Researcher: The target is a Pseudomonas cation transport ATPase, possibly just one domain of it. Its sequence is: MNLQQLFNLAQSQQLNSLELIALEGGNYVLHAITPQRCEPVLDEQGKVLHLRSMTQARDVLQGITPVPFHLVQQVVQDEACGLGGGPQEPMRLPISLQSAW

The starting minibinder, 68 residues long, is: SPEGYDILRLLYSMIKYAYKYKPDERLYRRFMRRYYRVKRAVERGESIKRIKRMFDRLPAYIIREASQ

Backbone model:
């Protein structure tokens, strides 16, 4: 889905949460988690949207209907929804979405 | 600026979460030193672009250090 579709899902309460995935090399991607599936957020060309920073991610999400939002690091067995494995849950760093100012 | 203080709230909440995840007092003090560095920049009125740059390296640093 693209950003406009993401905003529409959030406004209609069909978006459960967002994950910001930290990739090796310092880029980020967004995953939208719905009741049905986990989908990457796409750019206007239909390619996976790449972000350079957490604050850029917060900027592009400005105005979205609030949902849970977390930073996770990419796991070795690359799963679309980043399911945790092992003795201790992987760190999921909570990110507040920007307040209006 | 209100945006700078919003970044401080976010950073503080990440540090508190990291402490709950790994209760290590020396690590917590290291994270809080980074927090106060950003806080001083906000209070001095540095640009939001500068504040964002200072902040953006910290979440990955926090995850890496707390995950050891």
């Amino acid at each position: 889905m693209n950003l406009q579709q993401l905003f529409n899902l959030a406004q209609s309460q069909q978006l459960n949460s967002l994950e910001l995935i930290a990739l090796e090399g310092g880029n980020y991607v967004l995953h939208a988690i719905t009741p049905q599936r986990c989908e990457p957020v796409l750019d206007e060309q239909g390619k996976v949207l790449h972000l350079r920073s957490m604050t850029q991610a917060r900027d592009v999400l400005q105005g979205i209907t609030p949902v849970p939002f977390h930073l996770v690091q990419q796991v070795v067995q690359d799963e679309a929804c980043g399911l945790g494995g092992g003795p201790q849950e992987p760190m999921r760093l909570p990110i507040s979405l920007q307040s209006a100012w | 600026s209100p945006e700078g203080y919003d970044i401080l709230r976010l950073l503080y909440s990440m540090i508190k979460y990291a402490y709950k995840y790994k209760p290590d007092e020396r690590l917590y003090r290291r994270f809080m030193r980074r927090y106060y560095r950003v806080k001083r920049a906000v209070e001095r009125g540095e640009s939001i672009k500068r504040i964002k740059r200072m902040f953006d390296r910290l979440p990955a640093y926090i995850i890496r250090e707390a995950s050891q």

Where does it sit?

Modeller: It covers a hydrophobic patch formed by target M54, L71, M91, L93 and I95, bordered by the target's polar S53, T55 and R58. The binder's first and third helices make the contacts. All structures and binding effects here are computed rather than measured, and may be mistaken.

Researcher: Is Y17→Q + I63→V a neutral change for binding?

Modeller: No, it is predicted to be very detrimental. In the first helix, Y17 lies along target M91 through P94 and hydrogen-bonds to the backbone of target R92. Glutamine keeps only target L93 and P94. In the third helix, the shorter V63 loses target M91. Thinner packing may explain the loss, and the starting design stays the baseline.

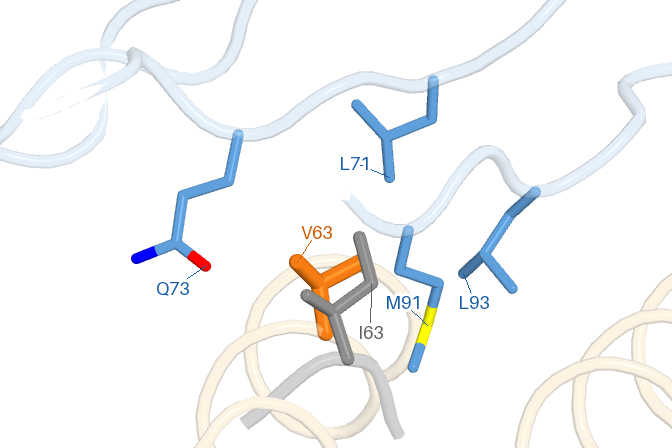
I63→V, with the old side chain gray, the new one orange, and target L71, Q73, M91 and L93 blue. Dashes in these pictures mark polar contacts in a single prediction; only those that persist from model to model count as bonds in the text.

Researcher: Is binding gained or reduced with S13→Q + Y17→Q + I63→V?

Modeller: Reduced in the predictions, though less severely. Q17 loses the same contacts, and V63 keeps only target Q73 and L93. Adding S13→Q seems to soften the loss, but the contacts don't show why, since neither side chain steadily touches the target.

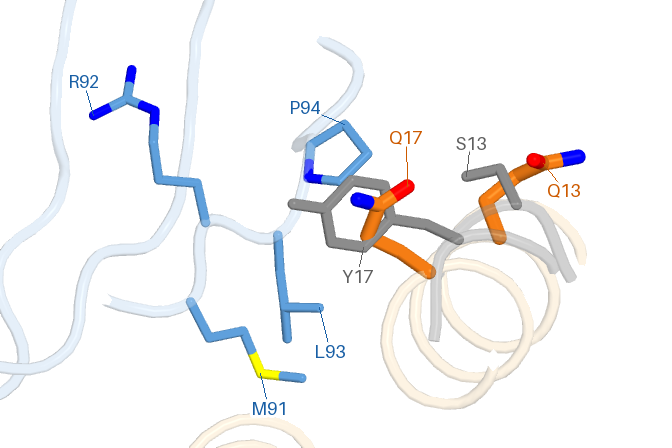
Y17→Q + S13→Q beside target M91, R92, L93 and P94.

Researcher: Does S13→Q + M14→I weaken or strengthen the grip?

Modeller: It greatly weakens the predicted grip. Q13 only grazes target S96, while I14 keeps methionine's contacts with target M54 and L93 and adds I95. However, nearby binder Y17 loses target M91 and its bond to R92, so the branched isoleucine may be disturbing its neighbour.

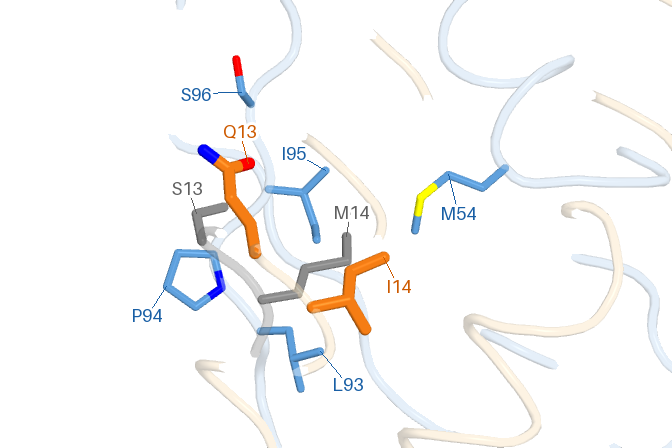
M14→I + S13→Q with target M54 and L93 through S96.

Researcher: Is E3→R + Y17→L likely to strengthen binding?

Modeller: No, it is expected to weaken it sharply, and no reliable pose emerges. Arginine could relieve the repulsion between binder E3 and target D59, but leucine cannot make tyrosine's hydrogen bond. Their separate effects are unknown.

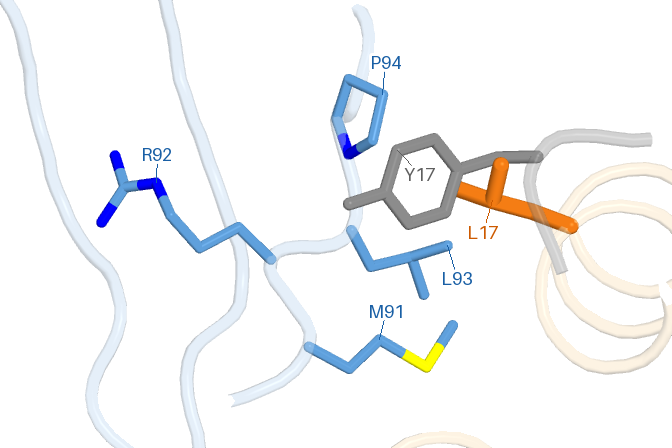
Y17→L beside target M91, R92, L93 and P94.

Researcher: Would D6→Y + A18→Y + K52→H tighten or loosen the grip?

Modeller: Loosen it greatly, by prediction, leaving the placement uncertain. In the baseline, D6 and K52 form salt bridges with target R58 and D59, and A18 just brushes target M91. Losing those charges while adding bulky rings is a plausible cause.

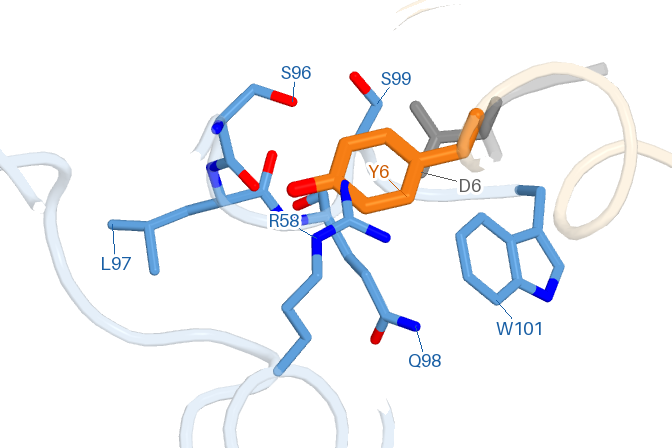
D6→Y laid onto the baseline pose, near target R58, S96 through S99, and W101.

Researcher: Is A18→K + D56→S neutral for binding?

Modeller: No, the computed effect is strongly detrimental, with no dependable pose. Binder D56, in the third helix, hydrogen-bonds to target S53 and to both the side chain and backbone of target T55. Serine may be too short for that network, and lysine would put a charge near the target's hydrophobic M91.

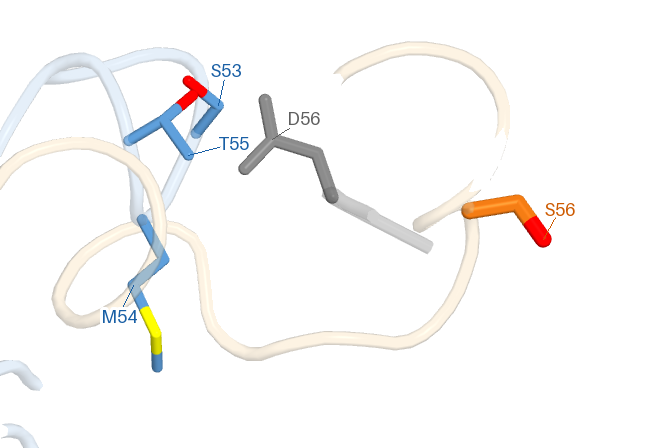
D56→S laid onto the baseline pose, beside target S53, M54 and T55.

Researcher: Is binding gained or reduced with M14→D + Y17→I + K52→N?

Modeller: Predicted binding is much reduced, and the mutant has no clear placement. Aspartate would bury a charge against target M54 and L93, which is probably costly. The other substitutions remove the groups that bond to target R92 and D59.

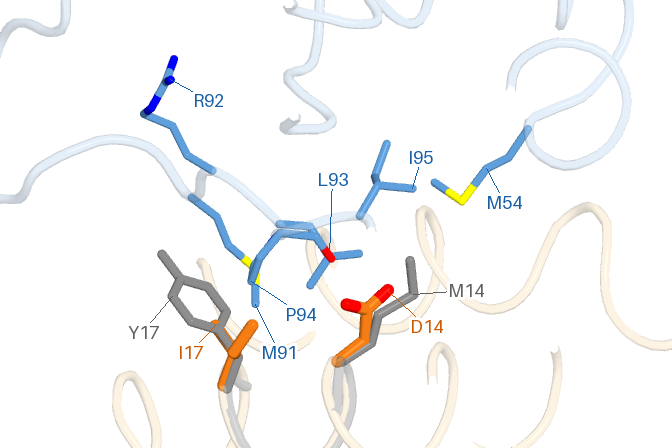
Y17→I + M14→D laid onto the baseline pose, with target M54 and M91 through I95.

Researcher: Does P2→Y + Y21→N + A66→V weaken or strengthen the grip?

Modeller: It weakens the modelled grip greatly. Y2 gains packing on target W101, and V66, like alanine, touches target M91. But Y21 rests on target Q88 and M91 and bonds to the E89 backbone, and asparagine does none of this. Binder Y17 also loses target R92. These losses probably outweigh the gain.

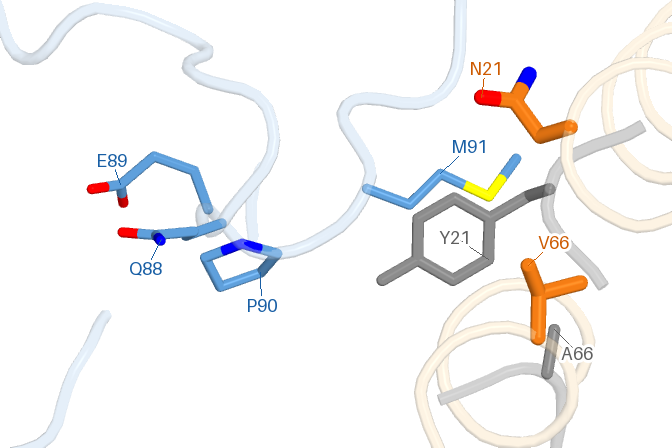
Y21→N + A66→V beside target Q88, E89, P90 and M91.

Researcher: Is E3→W + A66→M likely to strengthen binding?

Modeller: No, much weaker binding is predicted. W3 removes a repulsion with target D59 but gives up packing on target W101. M66 still touches target M91, while binder Y17 loses target R92 and binder Y21 loses target Q88 and E89. The longer methionine may crowd that end of the site.

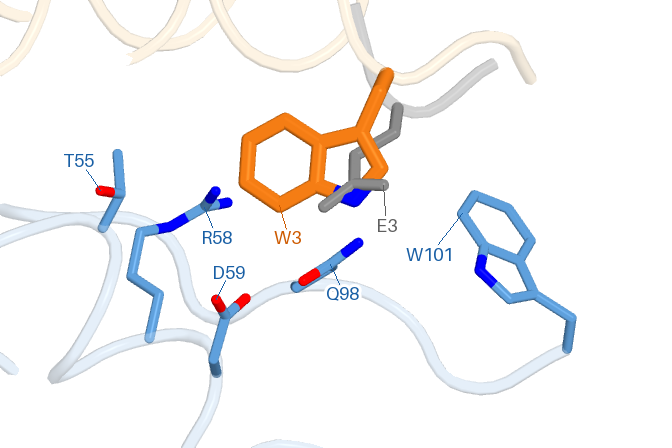
E3→W with target T55, R58, D59, Q98 and W101.

Researcher: Would S13→Q + P59→V + I63→V tighten or loosen the grip?

Modeller: Tighten it, according to the prediction, so this mutant becomes the baseline. Q13 has no steady contact, V59 packs against target M54 as proline does, and V63 keeps target L71, Q73 and M91 but loses L93. Binder D6 trades target R58 for S99 and A100. The contacts don't clearly explain the gain. Replacing proline may steady the third helix, though that substitution isn't tested alone.

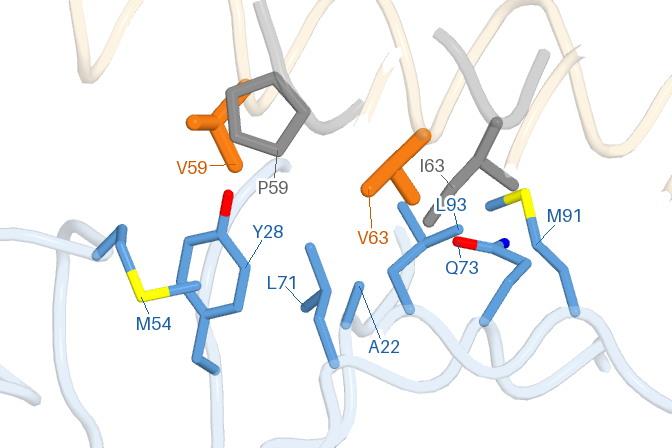
I63→V + P59→V among target A22, Y28, M54, L71, Q73, M91 and L93.

Researcher: On this new baseline, is D6→E + I7→M + K52→E neutral?

Modeller: No, it is predicted to be very detrimental, and the pose changes. E6 forms a salt bridge with target R58 in place of contacts with S99 and A100, and E52 hydrogen-bonds to target T55. However, binder positions 7 and 52 both lose target W101. The new polar bonds apparently don't compensate for the rearrangement.

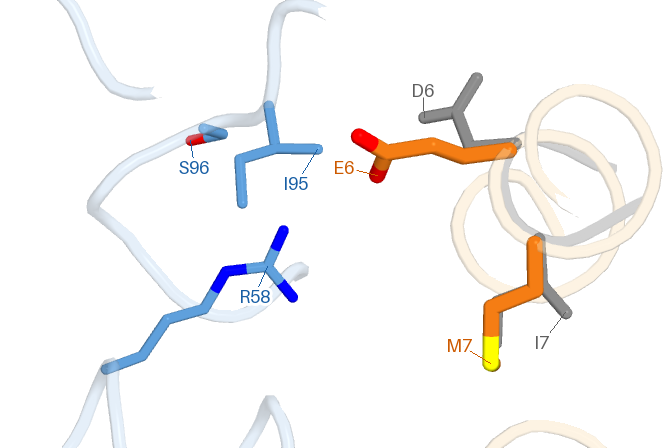
D6→E + I7→M near target R58, I95 and S96, with the old binder laid onto the new pose.

Researcher: Is binding gained or reduced with K52→I + F55→D + D56→E?

Modeller: Heavily reduced in the prediction, with no trustworthy pose. Binder K52 lies against target T55 and W101, and binder F55 against target M54 and W101. Aspartate would put a charge on that greasy surface, while E56 may overreach target S53 and T55.

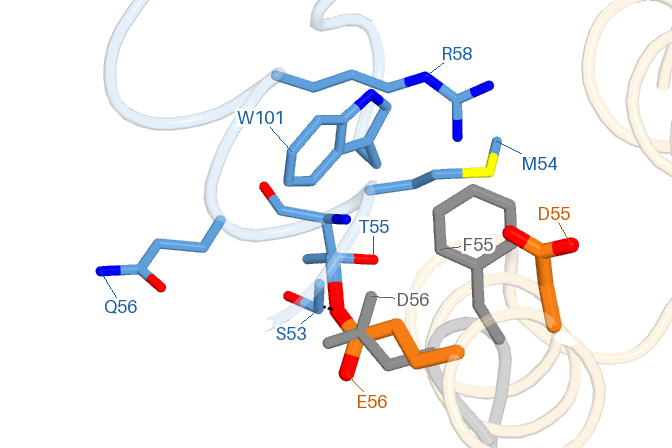
D56→E + F55→D beside target S53 through Q56, R58 and W101.

Researcher: Does Y17→Q + R57→D weaken or strengthen the grip?

Modeller: It weakens the computed grip. Tyrosine and glutamine both touch target P94 here, and binder position 57 has no steady contact either way, so the contacts leave this unexplained.

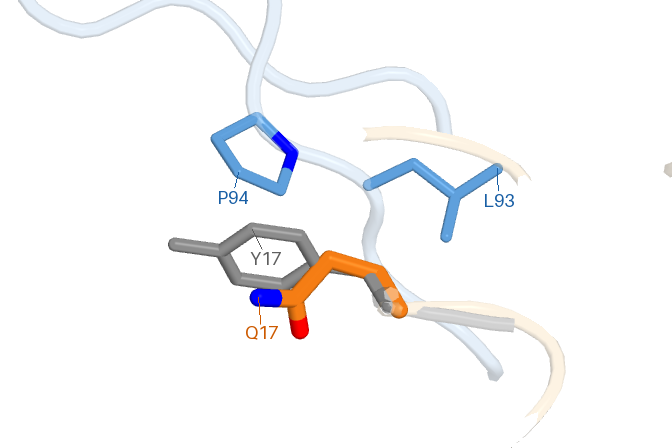
Y17→Q beside target L93 and P94.

Researcher: Is D6→E + Y17→Q + V63→I likely to strengthen binding?

Modeller: No, it is predicted to be about neutral, so the baseline stays. E6 hydrogen-bonds to target S99 but loses A100, and Q17 keeps target P94. I63 gains target A22, V72 and L93 while losing M91. Gains and losses may cancel.

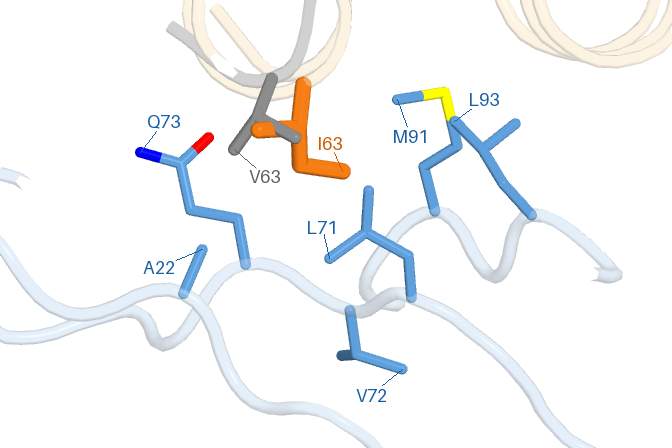
V63→I among target A22, L71, V72, Q73, M91 and L93.

Researcher: Would Y21→W + D56→T tighten or loosen the grip?

Modeller: It is expected to loosen it greatly, and no convincing pose appears. Tryptophan may not fit where Y21 meets target P90 and M91, and threonine lacks the carboxylate that bonds to target S53 and T55.

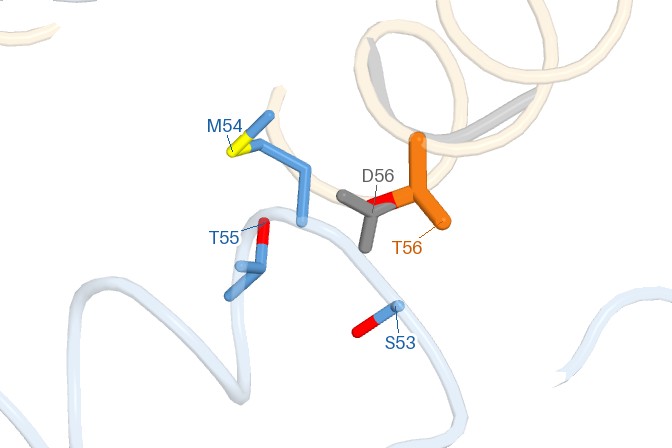
D56→T laid onto the baseline pose, beside target S53, M54 and T55.

Researcher: Is F55→Y + V63→I neutral for binding?

Modeller: No, predicted binding falls steeply, although both substitutions are conservative. Y55 keeps target M54 and W101, and I63 adds target A22, but binder D56 loses its bond to target S53. Since I63 also appears in the neutral mutant, the added hydroxyl is the likelier culprit, though that is unproven.

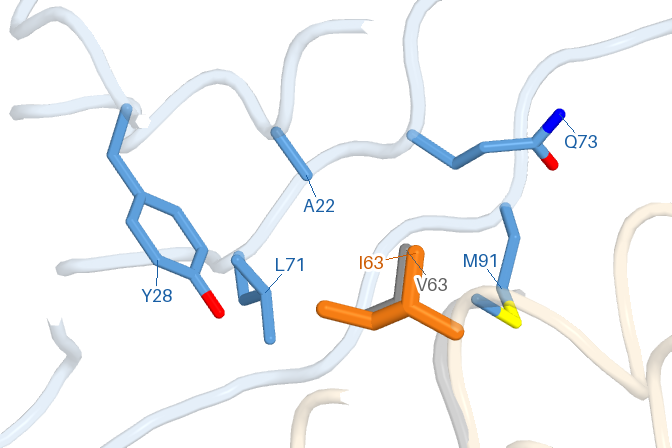
V63→I among target A22, Y28, L71, Q73 and M91.

Researcher: Is binding gained or reduced with K52→Y + D56→Q + V63→N?

Modeller: Modelled binding is greatly reduced, with the pose unresolved. Tyrosine adds a ring near target T55, glutamine removes the charge facing target S53 and T55, and asparagine brings a polar group to target L71 and M91. Any of them could contribute.

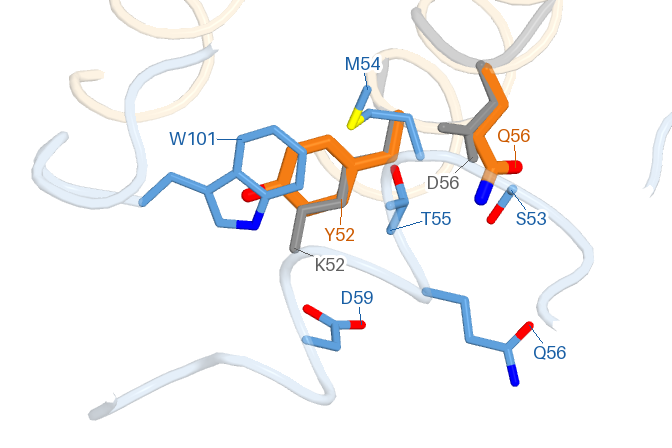
D56→Q + K52→Y laid onto the baseline pose, with target S53 through Q56, D59 and W101.

Researcher: Does M14→I + Y17→Q weaken or strengthen the grip?

Modeller: It strengthens the predicted grip, and both substitutions are carried forward. The pose shifts: I14 keeps target I95 and trades L93 for L71, while Q17 touches target L93 as well as P94. Binder D6 regains its salt bridge to target R58, and binder R9 bonds to the backbone of target S96, while some contacts with target A100 and W101 disappear. Each substitution also occurs in poorer mutants, so context seems to matter. Perhaps the smaller glutamine lets isoleucine settle.

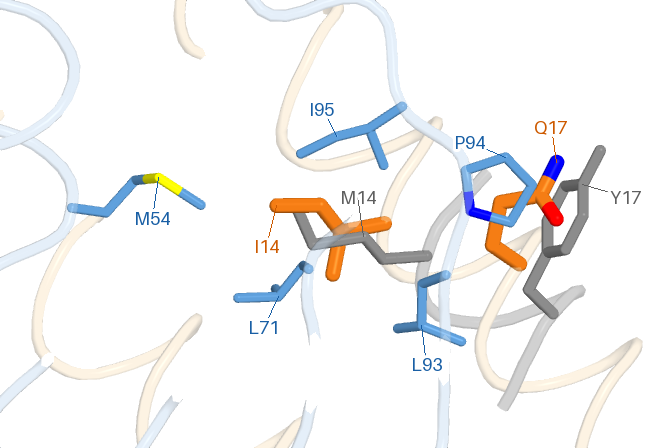
M14→I + Y17→Q with target M54, L71, L93, P94 and I95.

Researcher: Which design is best overall?

Modeller: That last mutant, which carries S13→Q + M14→I + Y17→Q + P59→V + I63→V and is predicted to bind far better than the start, with a confidently modelled interface. Its sequence is: SPEGYDILRLLYQIIKQAYKYKPDERLYRRFMRRYYRVKRAVERGESIKRIKRMFDRLVAYIVREASQ

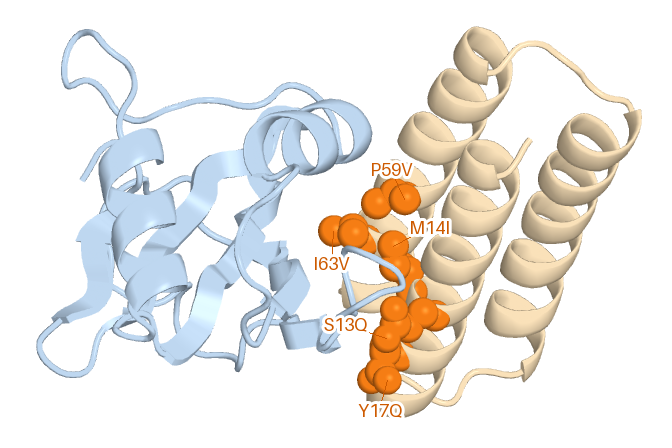
The final complex, with the target pale blue, the binder pale orange, and side chains that differ from the start as orange spheres.

Researcher: What does this target want from a binder?

Modeller: The predictions favor a hydrophobic centre, with binder L10 and I14 against target I95, binder F55 and V59 against target M54, and binder V63 against target L71, Q73 and M91. Binder Y21 also covers target M91. Around that centre they favor well-placed polar groups: aspartate at 56 for target S53 and T55, aspartate at 6 for target R58, and binder R9 and Q13 for the backbone of target S96. Glutamine at binder position 17 is favored together with I14.

They disfavor mutants that put a charge at binder position 14 or 55, add a polar group at 55 or 63, enlarge 18 or 66, or replace Y21 or D56. Those substitutions all come in combinations, so each warning is an inference.